Fitting a nanobody to a bacterial toxin

The site on this bacterial toxin poses a problem of mixed chemistry. Aromatic and aliphatic side chains, which favor burial, lie close to charged ones, which need water or a polar partner. A binder must cover the first kind without stranding the second. Every structure and every effect on binding described here comes from computation, not measurement.

The target sequence: MKVHKSALKHGIPEEDSIYAATWALWIEDLDEDSPARQLRLGFDQSGRLLEIVLLVFDSGNELIIHSMKARPHMKNLLP

The starting nanobody, numbered sequentially rather than by an antibody scheme: EVQLVESGGGLVQTGGSLRLSCTASGSFSFDGATGWYRQVPGTQYELVAGITSDGYFSYEDSVKGRFTISRDNAKNTLYLQMNSLKPEDTGMYYCAGESPYRRKISWGQGTQVTVSS

In silico complex, binder last:
Amino acid sequence: MKVHKSALKHGIPEEDSIYAATWALWIEDLDEDSPARQLRLGFDQSGRLLEIVLLVFDSGNELIIHSMKARPHMKNLLP
Amino acid sequence: EVQLVESGGGLVQTGGSLRLSCTASGSFSFDGATGWYRQVPGTQYELVAGITSDGYFSYEDSVKGRFTISRDNAKNTLYLQMNSLKPEDTGMYYCAGESPYRRKISWGQGTQVTVSS
Repeated sequence: MKVHKSALKHGIPEEDSIYAATWALWIEDLDEDSPARQLRLGFDQSGRLLEIVLLVFDSGNELIIHSMKARPHMKNLLP
Repeated sequence: EVQLVESGGGLVQTGGSLRLSCTASGSFSFDGATGWYRQVPGTQYELVAGITSDGYFSYEDSVKGRFTISRDNAKNTLYLQMNSLKPEDTGMYYCAGESPYRRKISWGQGTQVTVSS
């Protein structure tokens, strides 16, 4: 799992984005394209809920393209 | 339909041990990223211990050396051995796992762990 430069614009460190995406509490496909976009919600190591979008390639490789502090309503998706 | 069923929670005293089990039913298998999460009511979920799809372990700092995650693929079961339990370990414990090909997270119903002083 890698982080694209575009995922840094909200000031989330790469390691926090990878951690939150790896141990996500919620995963949802956003489209059926190739590469597919996928939403993930997960906490980083400091306890901040992150809203993450990643690309899932046919190879199985994953690239985080967006990472930010989750918008308040996104908490409704958590179990 | 996939179900994850946790068991092994309960009430124990400080210094005690518990072994949590999570058995998967249906077509689910524990070959993606899998782990145990916990929540104290009024707080956020936190990863306690996890195994990545390529077999690396992750532990929360506060449980390192006390807790051990393992899996038995033949029994389709994920375990959490919890030793030297502390009151701060009290919470609802959930197993969860992803299937990269299914691209979703499956969650159990949770099992309560309560550690008395």

At the outset, the binder's framework residues Tyr37, Tyr45 and Trp107 rest against target Leu25 and hydrogen-bond to the target's backbone. Binder Leu47 and CDR2 cover target Trp23, while CDR3 lies along target Trp26 and Ile27. Each mutant is built on, and compared with, the best design so far, called the template. All mutations are in the binder.

Mutant 1. I51L changes a CDR2 residue that grazes target Trp23, and E98L replaces a CDR3 glutamate that touches target Ile27 and forms a salt bridge with target Arg40. The variant is predicted to bind about equally, so the template stands. Leu51 still grazes Trp23, Leu98 only brushes Ile27, and binder Arg102 gains a hydrogen bond to the backbone of target Gly60. The lost salt bridge may be worth little, or may be compensated.

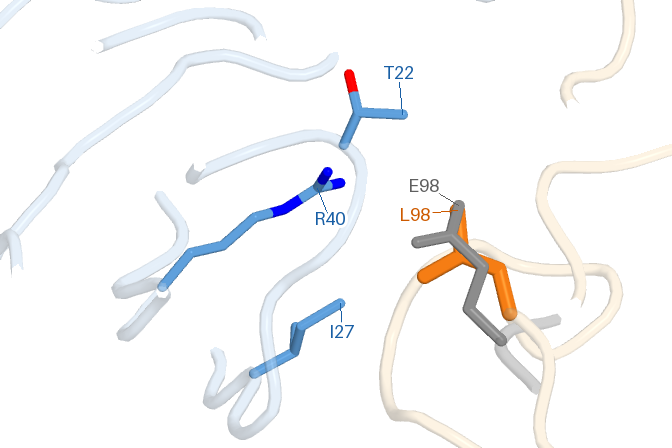
E98L near target Thr22, Ile27 and Arg40, with the old side chain gray, the new one orange and target residues blue. Dashes in these pictures mark polar contacts in a single prediction; only those that persist from model to model count as bonds in the text.

Mutant 2. T34S in CDR1 and S58E in CDR2 alter residues that respectively graze and contact target Trp23. R103H replaces a CDR3 arginine loosely touching target Ile27, Asp29, Gln38 and Val56. Predicted binding improves, and this becomes the template. Ser34 still grazes Trp23, Glu58 reaches target Tyr19 as well as Trp23, and His103 sits against Asp29 and hydrogen-bonds to it. Either new interaction could contribute.

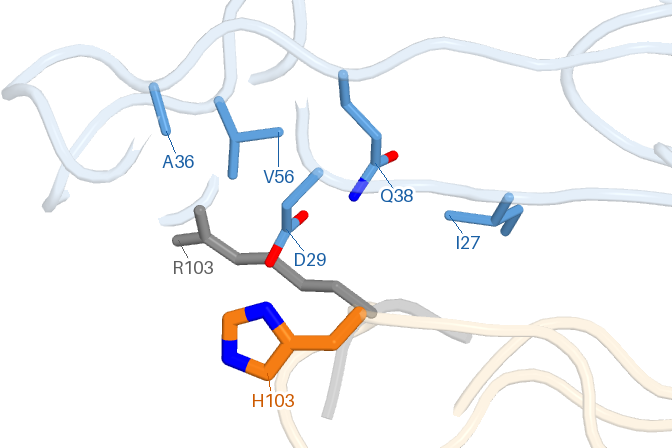
R103H with target Ile27, Asp29, Gln38 and Val56.

Mutant 3. A33P alters a CDR1 residue skimming target Thr22 and Trp23, while H103R replaces the partner of target Asp29. With these mutations, affinity is expected to decrease, and the template is kept. Pro33 skims the same residues. Arg103 leaves Asp29 for a salt bridge with target Glu62, but also approaches target Arg40, whose like charge may offset that gain.

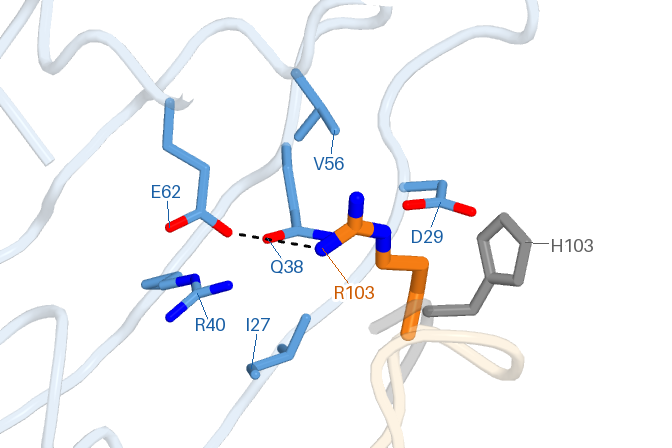
H103R with target Asp29, Arg40 and Glu62.

Mutant 4. S29T and G32N change CDR1 residues with no lasting hold on the target. The variant binds better in the prediction and is carried forward. Neither new residue makes a steady contact, so contacts do not explain the gain.

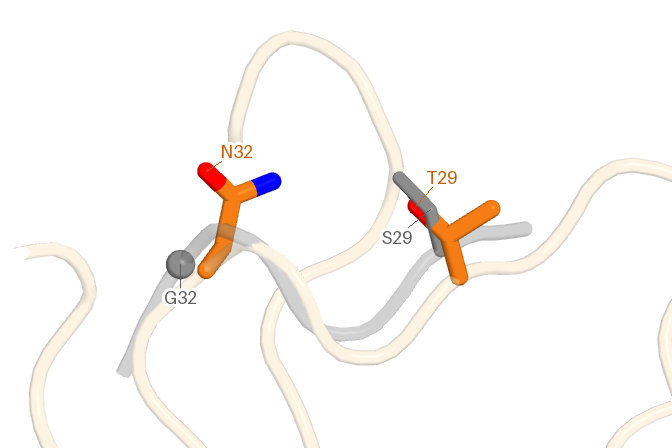
S29T and G32N, with no target residue near enough to draw.

Mutant 5. R102M replaces a CDR3 arginine that, in this template, forms a salt bridge with target Glu62, a main-chain hydrogen bond with Gln38 and a hydrogen bond to the Gly60 backbone. I105V shortens a CDR3 residue touching target Ile27. Modelled binding deteriorates, and the template stays. Val105 contacts target Leu25, Trp26 and Ile27, but Met102 holds nothing steadily. Losing the arginine's polar network is the likelier cost.

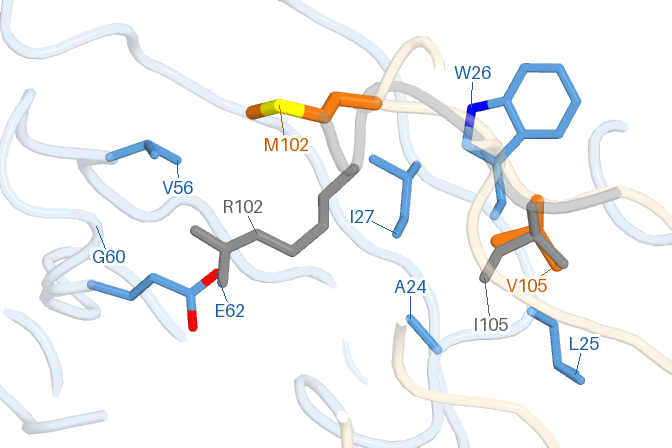
I105V and R102M with target Leu25, Trp26, Ile27, Gly60 and Glu62.

Mutant 6. S34M enlarges a residue at the edge of target Trp23, and E58T shortens one lying against target Tyr19 and Trp23. Affinity is predicted to fall, so neither is kept. Met34 and Thr58 retain their predecessors' contacts. Binder Ala33 and Tyr56 now meet Trp23, and binder Gln44 bonds to the backbone of target Gly47, but Arg102 loses its Gly60 bond. These mixed shifts offer no clear explanation.

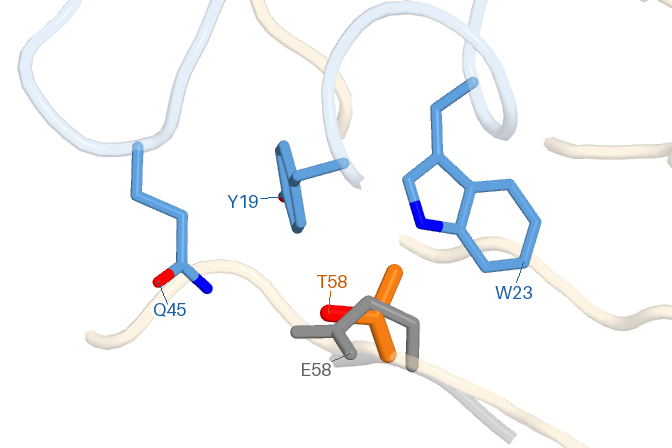
E58T with target Tyr19 and Trp23.

Mutant 7. E98F replaces the glutamate beside target Ile27 and Arg40, and R102Y the arginine bound to target Gln38, Gly60 and Glu62. The variant is predicted to bind far worse and is dropped. Phe98 keeps Ile27 and Gln44 gains the Gly47 bond, but Tyr102 finds no steady partner. Both salt bridges are gone, and mutants 1 and 5 suggest that the one at 102 matters more.

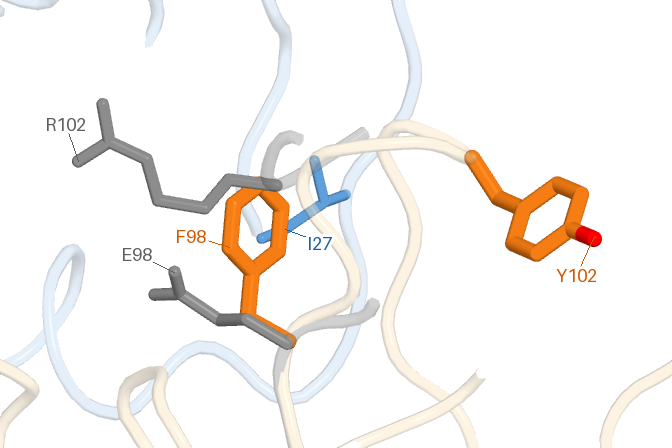
R102Y and E98F near target Ile27, with the old binder laid onto the new pose.

Mutant 8. A33P and H103R are tried on the current template, where Ala33 skims target Thr22 and Trp23 and His103 bonds to target Asp29. Computed binding deteriorates, leaving the template in place. Pro33 changes no contacts. Arg103 this time forms a salt bridge with Asp29, yet Arg102 loses its Gly60 bond and its close fit against Glu62. The longer side chain may unsettle its neighbor, though the proline could share the blame.

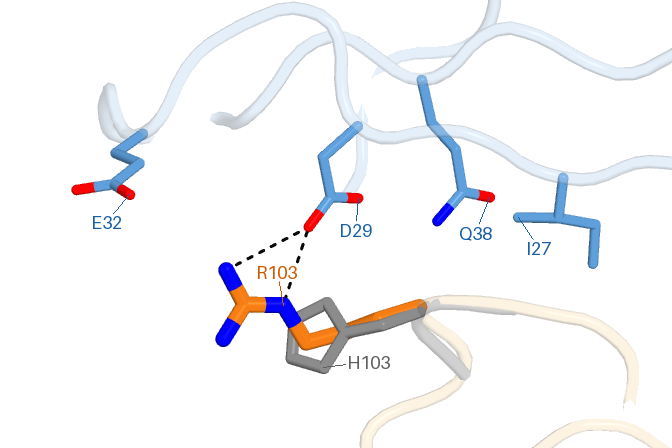
H103R with target Ile27, Asp29, Glu32 and Gln38.

Mutant 9. T52Y, E58W and I105Y put aromatic rings at two CDR2 positions touching target Trp23 and at a CDR3 position touching target Ile27. Expected affinity drops sharply, and the mutant is discarded. It cannot be placed reliably on the target, so its contacts are unknown. The combined bulk may be too much for these surfaces.

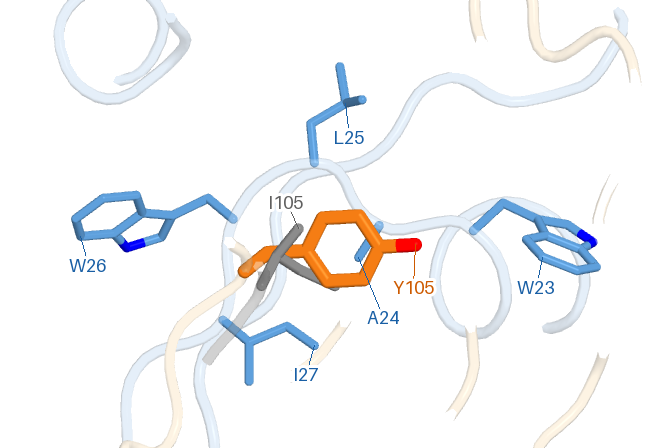
I105Y with target Leu25, Trp26 and Ile27.

Mutant 10. Y101D changes a CDR3 residue with no steady contact, and I105V trims the one touching target Ile27. The variant is predicted to bind better and becomes the template. Asp101 remains unengaged, while Val105 spans target Leu25, Trp26 and Ile27. Ala33 settles against Trp23, and Arg102 gives up its Gly60 bond. Valine may seat well on this strand, although its effect cannot be separated from the aspartate's.

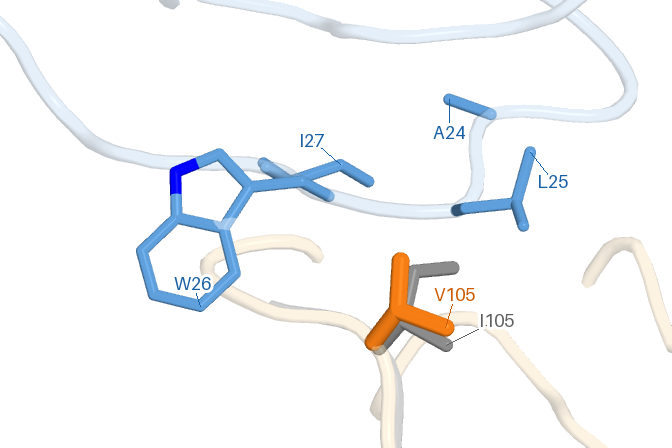
I105V with target Ala24, Leu25, Trp26 and Ile27.

Mutant 11. R102K swaps the residue bound to target Gln38 and Glu62, and H103F the one bonded to target Asp29. Predicted binding deteriorates greatly, so the template holds. Lys102 preserves both interactions, whereas Phe103 lies against Asp29 without a hydrogen bond. Covering a carboxylate with a nonpolar ring is a plausible cause.

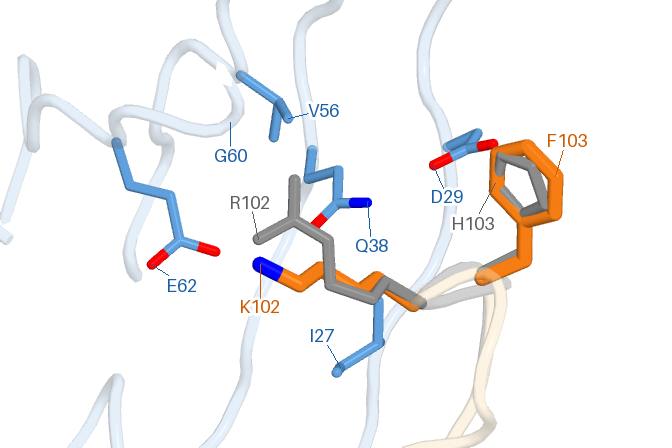
R102K and H103F with target Asp29, Gln38 and Glu62.

Mutant 12. T52N changes a contact with target Trp23, K104M a CDR3 residue brushing target Ile27, and V105I the residue spanning target Leu25 to Ile27. Affinity is expected to stay about level, and the template is retained. Asn52 and Met104 keep the same contacts, and Ile105 adds target Ala24. Modest changes in size seem tolerable here.

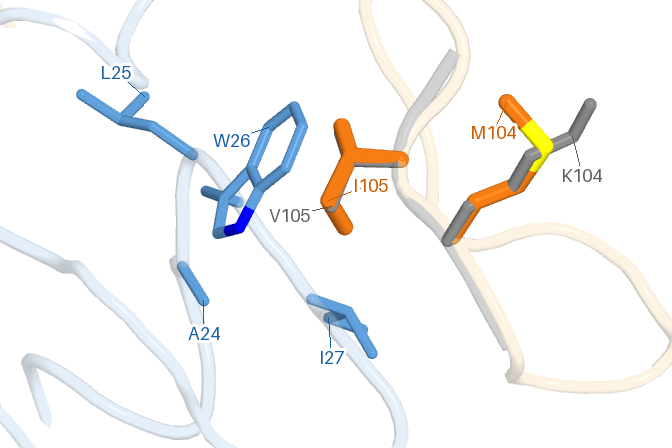
V105I and K104M with target Ala24, Leu25, Trp26 and Ile27.

Mutant 13. G50W alters a CDR2 glycine grazing target Trp23, E58Y the contact with target Tyr19 and Trp23, and H103S the partner of target Asp29. The variant binds far worse in the model and is set aside. No dependable binding geometry emerges. Crowding around Trp23 and loss of the histidine are both possible causes.

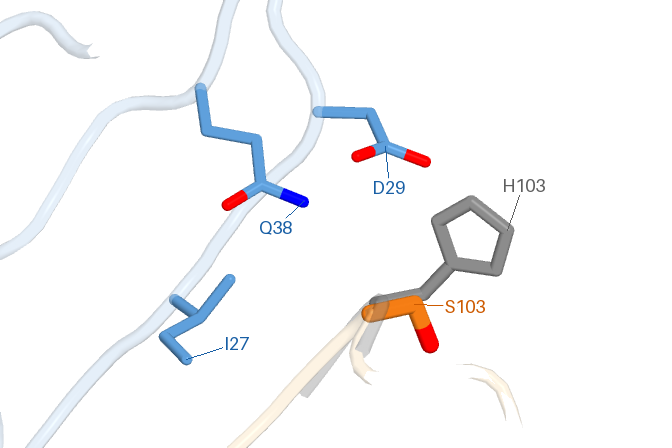
H103S near target Ile27, Asp29 and Gln38, with the variant laid onto the earlier design's pose.

Mutant 14. R102N replaces the partner of target Gln38 and Glu62, and V105P the residue lying along target Leu25 to Ile27. Computed binding deteriorates severely, and neither mutation is kept. The mutant's position on the target is uncertain. Asparagine cannot form the salt bridge, and proline may distort the CDR3 backbone.

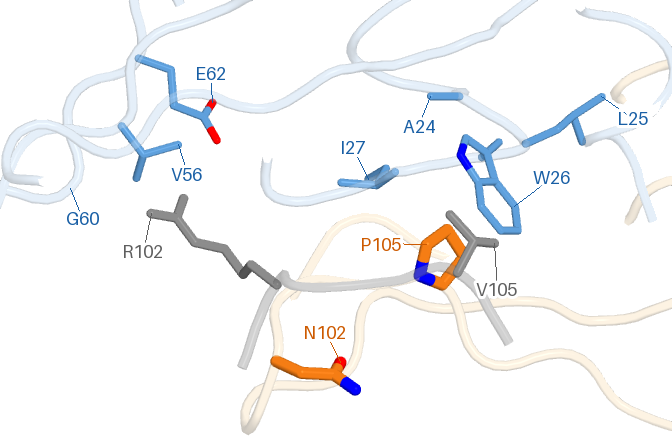
V105P and R102N with target Leu25, Trp26, Ile27 and Glu62.

Mutant 15. E98R reverses the charge facing target Arg40, and V105Y enlarges the contact with target Leu25 to Ile27. Affinity is predicted to decrease steeply, so the template remains. The complex cannot be modelled with confidence. Repulsion from Arg40 is plausible, as is crowding by Tyr105, which mutant 9 also carries.

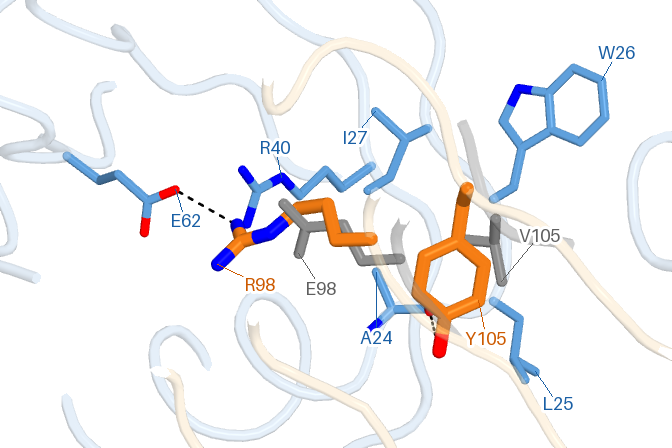
V105Y and E98R with target Leu25, Trp26, Ile27 and Arg40.

Mutant 16. A33I and T52W enlarge two residues touching target Trp23, and V105M lengthens the one along target Leu25 to Ile27. The variant is expected to bind far worse and is not adopted. All three keep their contacts and Trp52 adds target Thr22, but Glu58 loses target Tyr19. Extra bulk may push CDR2 out of position.

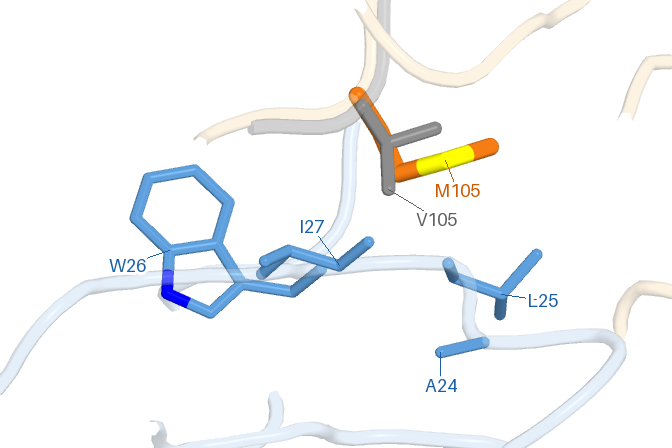
V105M with target Ala24, Leu25, Trp26 and Ile27.

Mutant 17. S34R changes the residue grazing target Trp23, and H103I the one bonded to target Asp29. Modelled binding deteriorates greatly, and the template is unchanged. Arg34 still only grazes Trp23, while Ile103 touches Asp29 but cannot hydrogen-bond through its side chain. As in mutant 11, the carboxylate may be left without a partner.

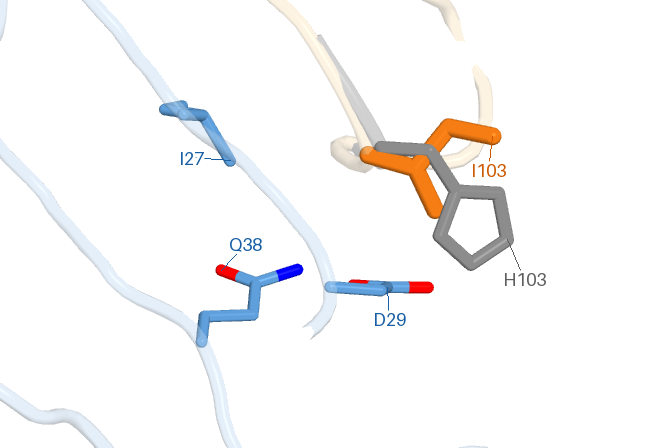
H103I with target Ile27, Asp29 and Gln38.

Mutant 18. A33L enlarges a contact with target Trp23, and H103E replaces the histidine bonded to target Asp29. Predicted affinity falls a long way, so both are dropped. No trustworthy complex is obtained. Glutamate would likely repel Asp29, and leucine may crowd Trp23.

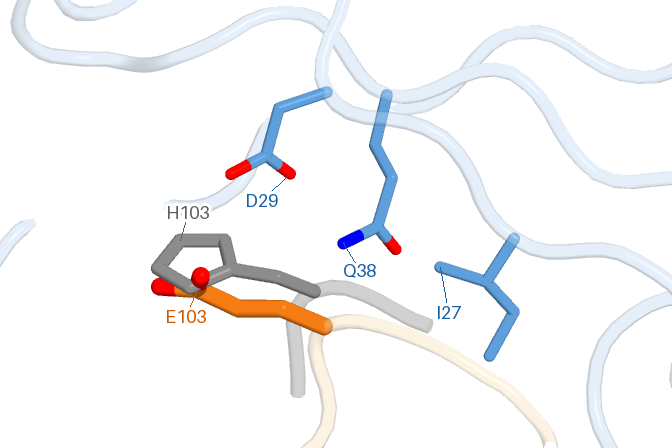
H103E with target Ile27, Asp29 and Gln38.

Mutant 19. D31S changes a CDR1 residue with no steady contact, and E98I replaces the glutamate touching target Ile27 and paired with target Arg40. The variant is predicted to bind better and becomes the template. Ser31 stays unengaged, Ile98 keeps the Ile27 contact without the salt bridge, and Arg102 regains its Gly60 bond. Isoleucine may fit against Ile27 better than the leucine of mutant 1, but D31S could also contribute.

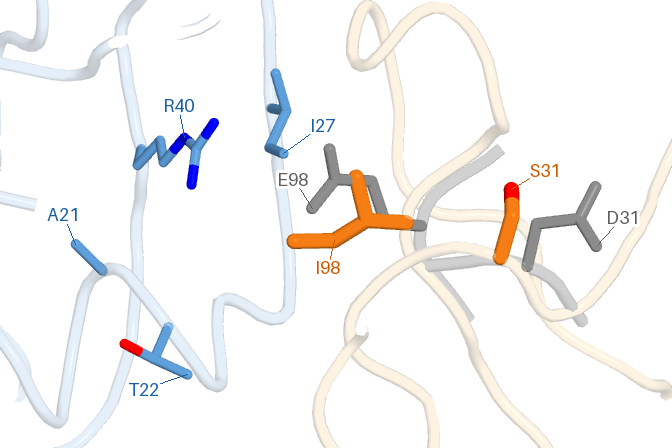
E98I and D31S with target Ala21, Thr22, Ile27 and Arg40.

Mutant 19 is the best design overall, with a confidently modelled interface and far better predicted binding than the start. It carries S29T, D31S, G32N, T34S, S58E, E98I, Y101D, R103H and I105V.

The final sequence: EVQLVESGGGLVQTGGSLRLSCTASGSFTFSNASGWYRQVPGTQYELVAGITSDGYFEYEDSVKGRFTISRDNAKNTLYLQMNSLKPEDTGMYYCAGISPDRHKVSWGQGTQVTVSS

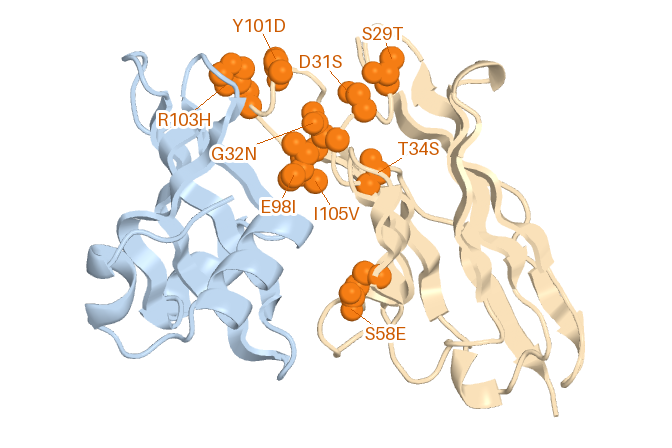
The final complex, with the target pale blue, the binder pale orange and side chains that differ from the start as orange spheres.

Because mutations came in groups, preferences at single positions are inferences. The predictions favor an interface built on the binder's framework, which was never varied: Tyr37, Tyr45 and Trp107 surround target Leu25 and bond to the backbone of Trp23, Pro79 and Leu25 respectively, while Gln44 meets target Phe43 and Gly47. Around target Trp23, alongside Leu47, they favor small side chains at binder positions 33, 34, 50 and 52, with Glu58 extending to target Tyr19.

In CDR3, the predictions favor compact, branched hydrophobic residues against target Ile27: isoleucine at 98, and valine or isoleucine at 105. The salt bridge to target Arg40 appears dispensable. The acidic part of the site is best met by Arg102 paired with target Glu62 and His103 bonded to target Asp29. The predictions argue against large aromatics near Trp23 or at 105, a positive charge facing Arg40, an uncharged residue at 102, and every tested replacement for His103.